Nanobody substitutions against a Filimonas zeae helix-turn-helix protein

The target is a Cro/C1-type HTH DNA-binding domain-containing protein from Filimonas zeae, or possibly one domain of it: MITEPPFSTAKKLIDSGHIQNIKDLLDTVPKTRLARAMKTAPERFNKLIENPPLFTFEDAYKIADLIGVDERTLVLIIHEEKVRQQQFKEKAQKTKTKK

The starting binder is a 121-residue nanobody: QVQLVESGGGLVQAGGSLRLSCAASGFTLSTAATHWYRQAPGKEREWVAAIRREDGITHYADSVKGRFTISRDNAKNTVYLQMNSLKPEDTAVYYCNVIDYPGSDSDETYWGQGTQVTVSA

The site centers on the target's largely helical stretch from K23 to R33, which the nanobody meets with all three CDR loops. Beside it, the binder's framework residues Y37 and W47 cover target P5, T9 and L13. Numbering runs sequentially along each chain, not by an antibody scheme. None of these binders has been made or assayed, so every structure and outcome is a prediction.

1. What follows from I to S at position 57 in CDR2 and D to Q at position 107 in CDR3? The isoleucine has no steady contact, while the aspartate hydrogen-bonds to target T32 and forms a salt bridge with R36.

Prediction: The modelled interface improves greatly, and the pair becomes the current lead. The serine only grazes target H18. The glutamine hydrogen-bonds to the backbone of target L26 and K31 and packs against P30 and K31. Its longer reach may help, though the two substitutions are not separated here.

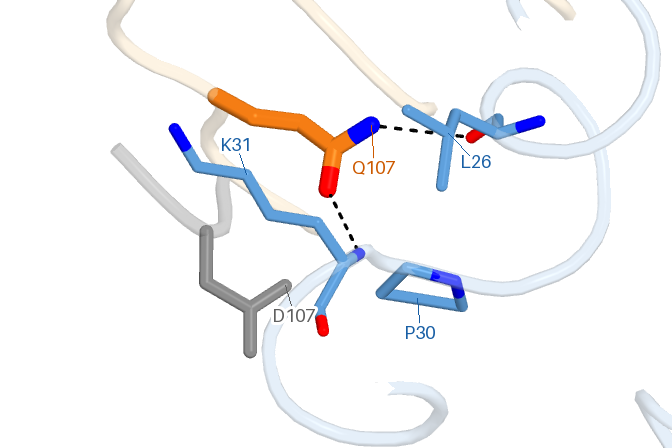
D to Q at position 107 beside target L26, P30 and K31, with the old side chain gray, the new one orange and target residues blue. The close-ups each come from a single predicted structure, whose polar contacts are dashed; a bond that most other predictions lack is treated as absent in the text.

2. What about H to N at position 59 in CDR2? The histidine lies against target L13 and H18 and hydrogen-bonds to H18.

Prediction: This is predicted to be helpful and is carried forward. Asparagine keeps the packing and moves its hydrogen bond to target S16, perhaps a better match for a small amide in this pose.

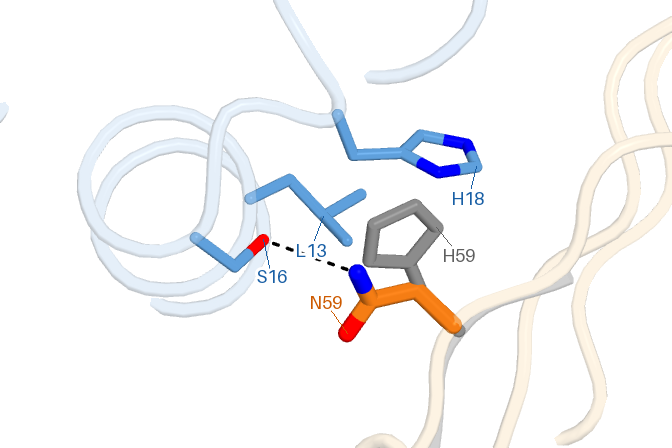
H to N at position 59, with target L13, S16 and H18.

3. How does Q to D at position 107 fare alone? The glutamine bonds to the backbone of target L26 and K31 and touches P30.

Prediction: It scores below the current lead, so glutamine stays. Aspartate bonds to target T32 instead, and binder I99 and Y101 lose contact with target D27. Unlike an amide, a carboxylate cannot donate hydrogen bonds to backbone carbonyls, which may explain the difference.

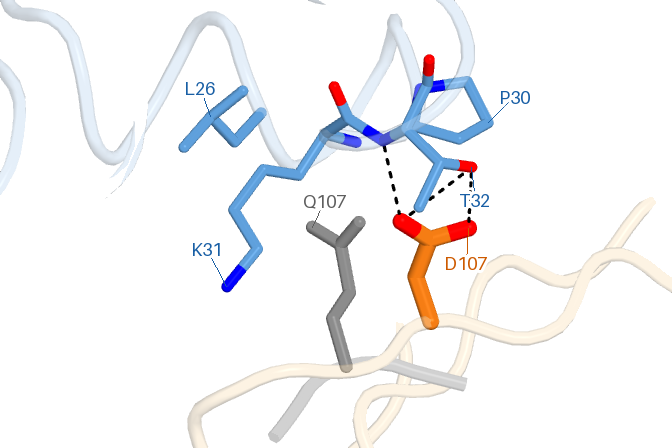
Q to D at position 107, with target L26, P30, K31 and T32.

4. What do R to Y at position 53 and N to Q at position 59 do to CDR2? The arginine forms a salt bridge with target D27 and lies near the like-charged K23. The asparagine bonds to target S16.

Prediction: The pair is predicted to impair binding severely and is dropped. Tyrosine finds no steady contact, while glutamine keeps the packing on target L13 and H18 and bonds to H18. The lost salt bridge is a plausible cause, but it is not isolated.

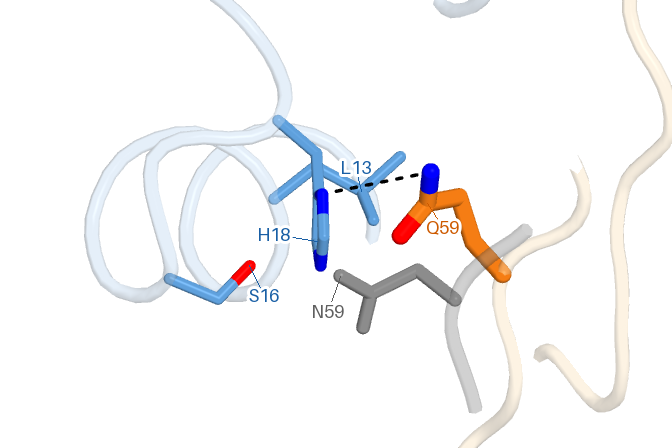
N to Q at position 59, with target L13, S16 and H18.

5. What happens with R to F at position 52, N to H at position 59, Q to D at position 107 and T to Y at position 109? The CDR2 arginine pairs with target D24, bonds to the H18 backbone and sits near K23. The asparagine bonds to target S16, the glutamine to the L26 and K31 backbone, and the CDR3 threonine touches P30.

Prediction: The combination is superior by the score and becomes the current lead, in a shifted pose. Phenylalanine lies against target D24 and D27, and tyrosine spans P6, P30 and R33. Histidine bonds to target H18, aspartate to T32 and the K31 backbone, and binder E54 gains a salt bridge with target R84. The restored histidine and aspartate were each inferior earlier, so the gain may come from the aromatic rings or the new pose.

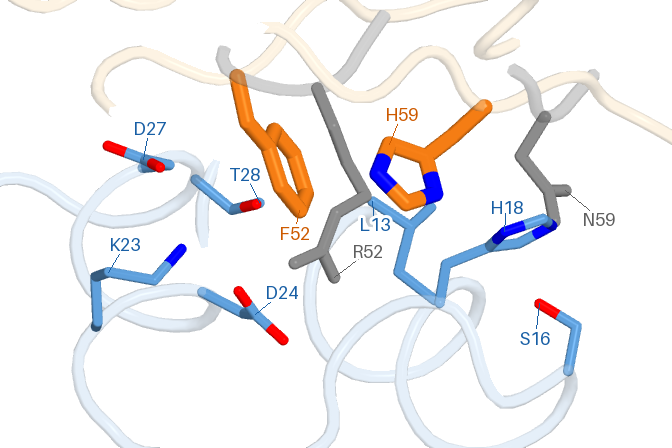
R to F at position 52 and N to H at position 59, with target L13, S16, H18, K23, D24, D27 and T28.

6. What comes of S to W at position 104 in CDR3? The serine's backbone hydrogen-bonds to target K31.

Prediction: The substitution is predicted to be harmless, and the current lead is unchanged. Tryptophan spreads over target K31, T32, A35, P42, F45 and N46, without the backbone bond. The contacts do not explain why so much packing earns nothing.

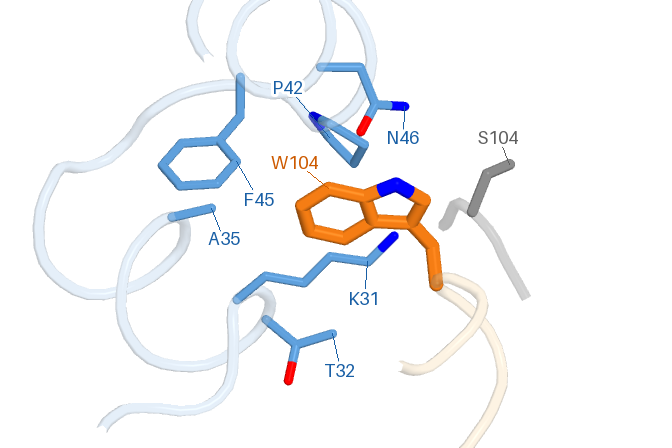
S to W at position 104, with target K31, T32, A35, P42, F45 and N46.

7. And H to N at position 35 in CDR1? The histidine bonds to the backbone of target D27 and rests against T28.

Prediction: The modelled interface deteriorates sharply, so histidine stays. Asparagine keeps the hydrogen bond but loses the packing on target T28, suggesting that the ring's shape matters as well as its polarity.

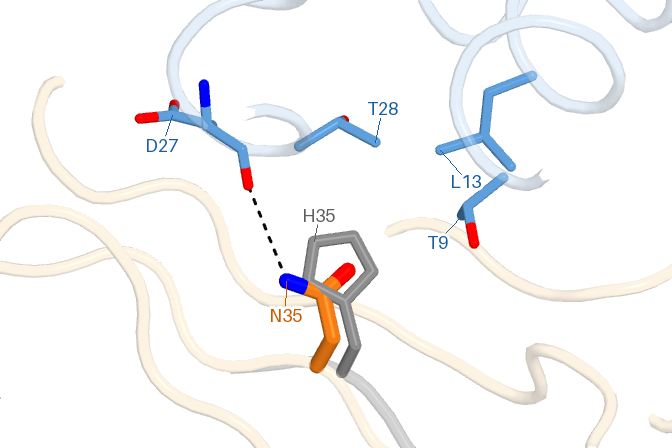
H to N at position 35, with target T9, L13, D27 and T28.

8. How does CDR3 respond to Y to F at position 101 and Y to T at position 109? The first tyrosine packs against target L26 and K31 and bonds to their backbone. The second covers target P6, P30 and R33.

Prediction: This pair scores below the current lead and is discarded. Phenylalanine, lacking a hydroxyl, holds no steady contact, and threonine reaches only target P30. Binder D107 also loses a bond to target T32. Either substitution could be responsible.

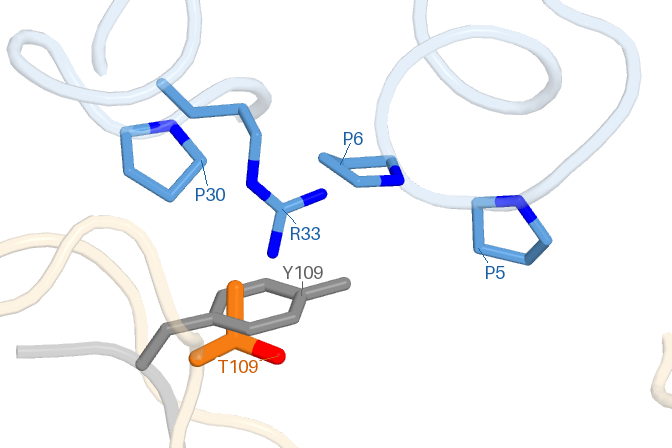
Y to T at position 109, with target P5, P6, P30 and R33.

9. What does S to Q at position 104 bring? The serine touches target K31 through its backbone.

Prediction: It scores level with the current lead and is not adopted. Glutamine keeps that bond and adds one to target E50, perhaps worth little because water competes for such polar groups.

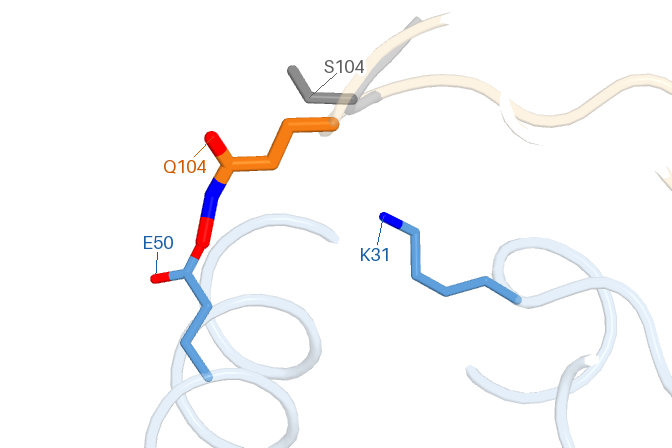
S to Q at position 104, with target K31 and E50.

10. What about D to E at position 55 in CDR2? The aspartate just brushes target K23.

Prediction: Predicted binding is about the same, and aspartate stays. The longer glutamate forms a salt bridge with target K23 but also approaches D24, so attraction and repulsion may cancel.

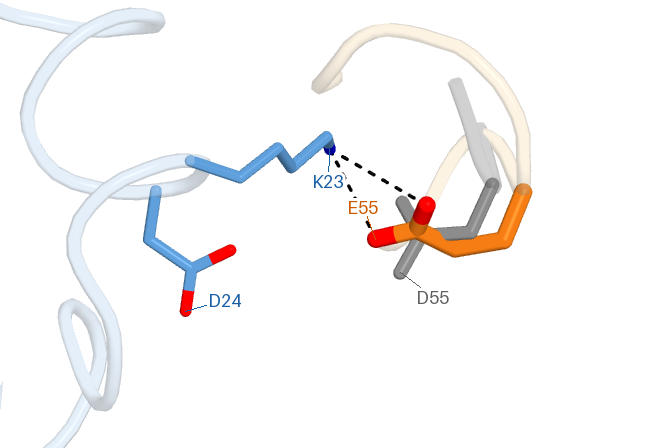
D to E at position 55, with target K23 and D24.

11. What results from E to Y at position 54, I to K at position 99, and Y to W at positions 101 and 109? The CDR2 glutamate touches target K23 and pairs with R84, and the CDR3 isoleucine covers T28, V29 and P30. The tyrosines meet target L26 and K31, and P6, P30 and R33, respectively.

Prediction: The set is predicted to be very harmful and is dropped. Tyrosine keeps only target K23, and lysine loses V29. Tryptophan has no steady contact at position 101 and meets only target P6 at position 109. A charge against a largely nonpolar patch, or poorly fitting larger rings, could contribute.

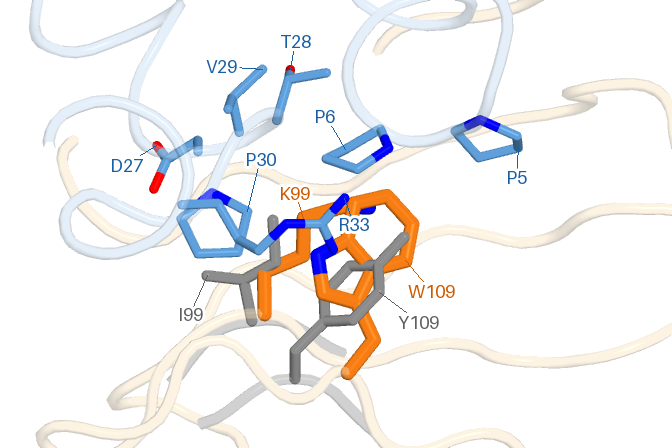
I to K at position 99 and Y to W at position 109, with target P5, P6, D27, T28, V29, P30 and R33.

12. How does E to W at position 54 fare? The glutamate leans on target K23 and forms a salt bridge with R84.

Prediction: The modelled interface is neither better nor worse, and glutamate stays. Tryptophan still packs against target K23, so the salt bridge appears dispensable.

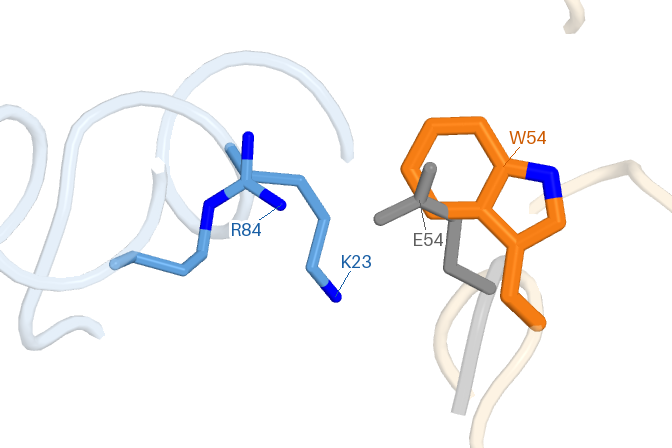
E to W at position 54, with target K23 and R84.

13. What follows from T to S at position 34, F to R at position 52, E to G at position 54 and Y to T at position 109? The CDR1 threonine has no steady contact. Phenylalanine meets target D24 and D27, glutamate meets K23 and R84, and tyrosine meets P6, P30 and R33.

Prediction: This design is far inferior by the score and is set aside. Arginine regains its bonds to target D24 and H18, but serine and glycine hold no contact and threonine only skims P30. Lost packing is a likely cause, though no one substitution can be blamed.

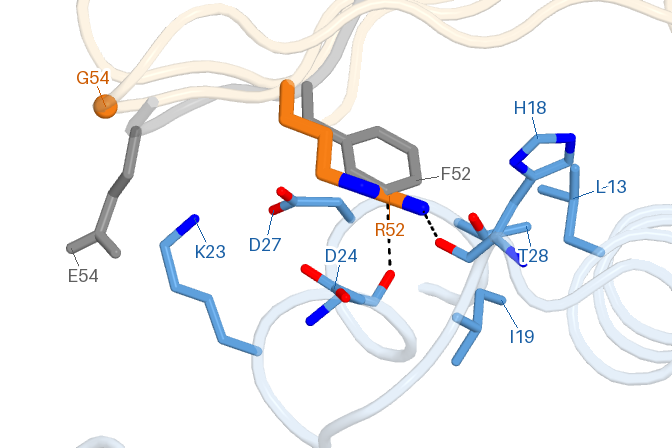
F to R at position 52 and E to G at position 54, with target L13, H18, I19, K23, D24, D27 and T28.

14. What about F to M at position 52, H to S at position 59, Y to W at position 101 and D to V at position 107? In that order, the old residues contact target D24 and D27; H18; L26 and K31; and P30, K31 and T32.

Prediction: Together they score far below the current lead, which stands. The pose shifts: methionine and serine touch target H18, tryptophan moves to K23, L26 and I49, and valine has no steady contact. Losing several hydrogen bonds at once may unseat the loops.

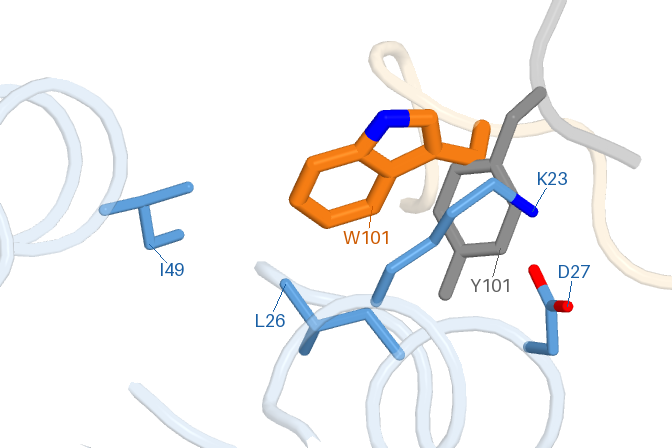
Y to W at position 101, with target K23, L26, D27 and I49.

15. What do A to Y at position 33 in CDR1 and I to M at position 99 do? The alanine sits against target D27, and the isoleucine against T28, V29 and P30.

Prediction: They are predicted to impair binding greatly and are not kept. The binder has no reliable modelled position, so new contacts cannot be read. Tyrosine may be too large for the alanine's space, but methionine could also contribute.

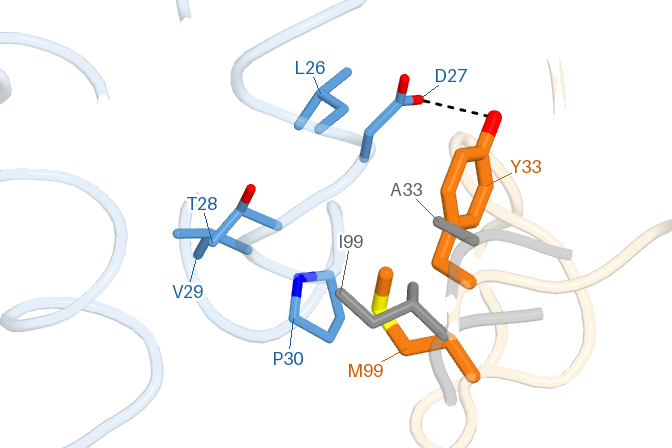
A to Y at position 33 and I to M at position 99, with target L26, D27, T28, V29 and P30.

16. What is the effect of Y to D at position 101? The tyrosine packs on target L26 and K31 and bonds to their backbone.

Prediction: It is predicted to be harmless, though the current lead keeps tyrosine. Aspartate makes no steady contact, so these interactions seem expendable. That points toward position 109 as the cause in step 8.

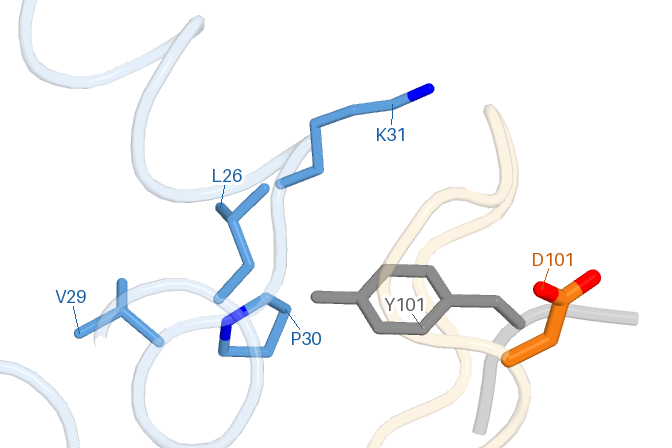
Y to D at position 101, with target L26, V29, P30 and K31.

17. What does Y to P at position 109 do? The tyrosine lies across target P6, P30 and R33.

Prediction: The modelled interface deteriorates, and tyrosine stays. Proline only grazes target P6 and R33, and binder Y101 loses contact with target L26. Proline probably cannot replace the broad ring, and it may also distort the loop.

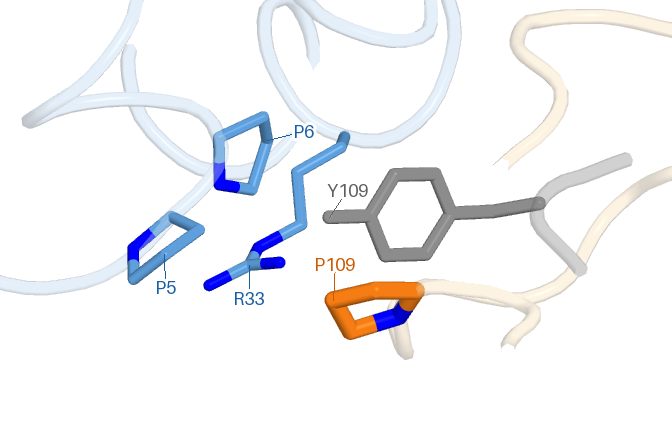
Y to P at position 109, with target P6 and R33.

The best design overall comes from step 5 and is predicted to bind far better than the start. It differs by R to F at position 52, I to S at position 57 and T to Y at position 109, and its modelled interface is confident: QVQLVESGGGLVQAGGSLRLSCAASGFTLSTAATHWYRQAPGKEREWVAAIFREDGSTHYADSVKGRFTISRDNAKNTVYLQMNSLKPEDTAVYYCNVIDYPGSDSDEYYWGQGTQVTVSA

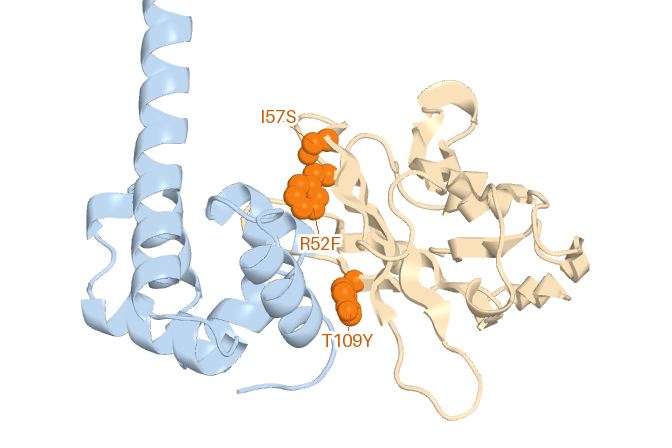
The final complex, with the target pale blue, the binder pale orange and side chains that differ from the start as orange spheres.

What does this target want from a binder? The predictions favor a close fit along target D27 to P30. The clearest evidence is for histidine at position 35, bonding to the D27 backbone while packing on T28, and tyrosine at position 109, covering P6, P30 and R33. Grouped substitutions suggest, less firmly, a small residue at position 33, phenylalanine at 52, arginine at 53 to pair with target D27, and branched, nonpolar isoleucine at 99.

Positions 59 and 107 appear to suit hydrogen-bonding side chains, with the choice perhaps depending on the pose. Binder Y37 and W47 cover the patch around target T9 but were never varied. Positions 54, 55, 101 and 104 each tolerate the single substitutions tried, and added contacts there bring no predicted gain. The predictions argue against shrinking positions 35 or 109 and, more tentatively, against bulk at 33, charge at 99 or removing several hydrogen bonds together.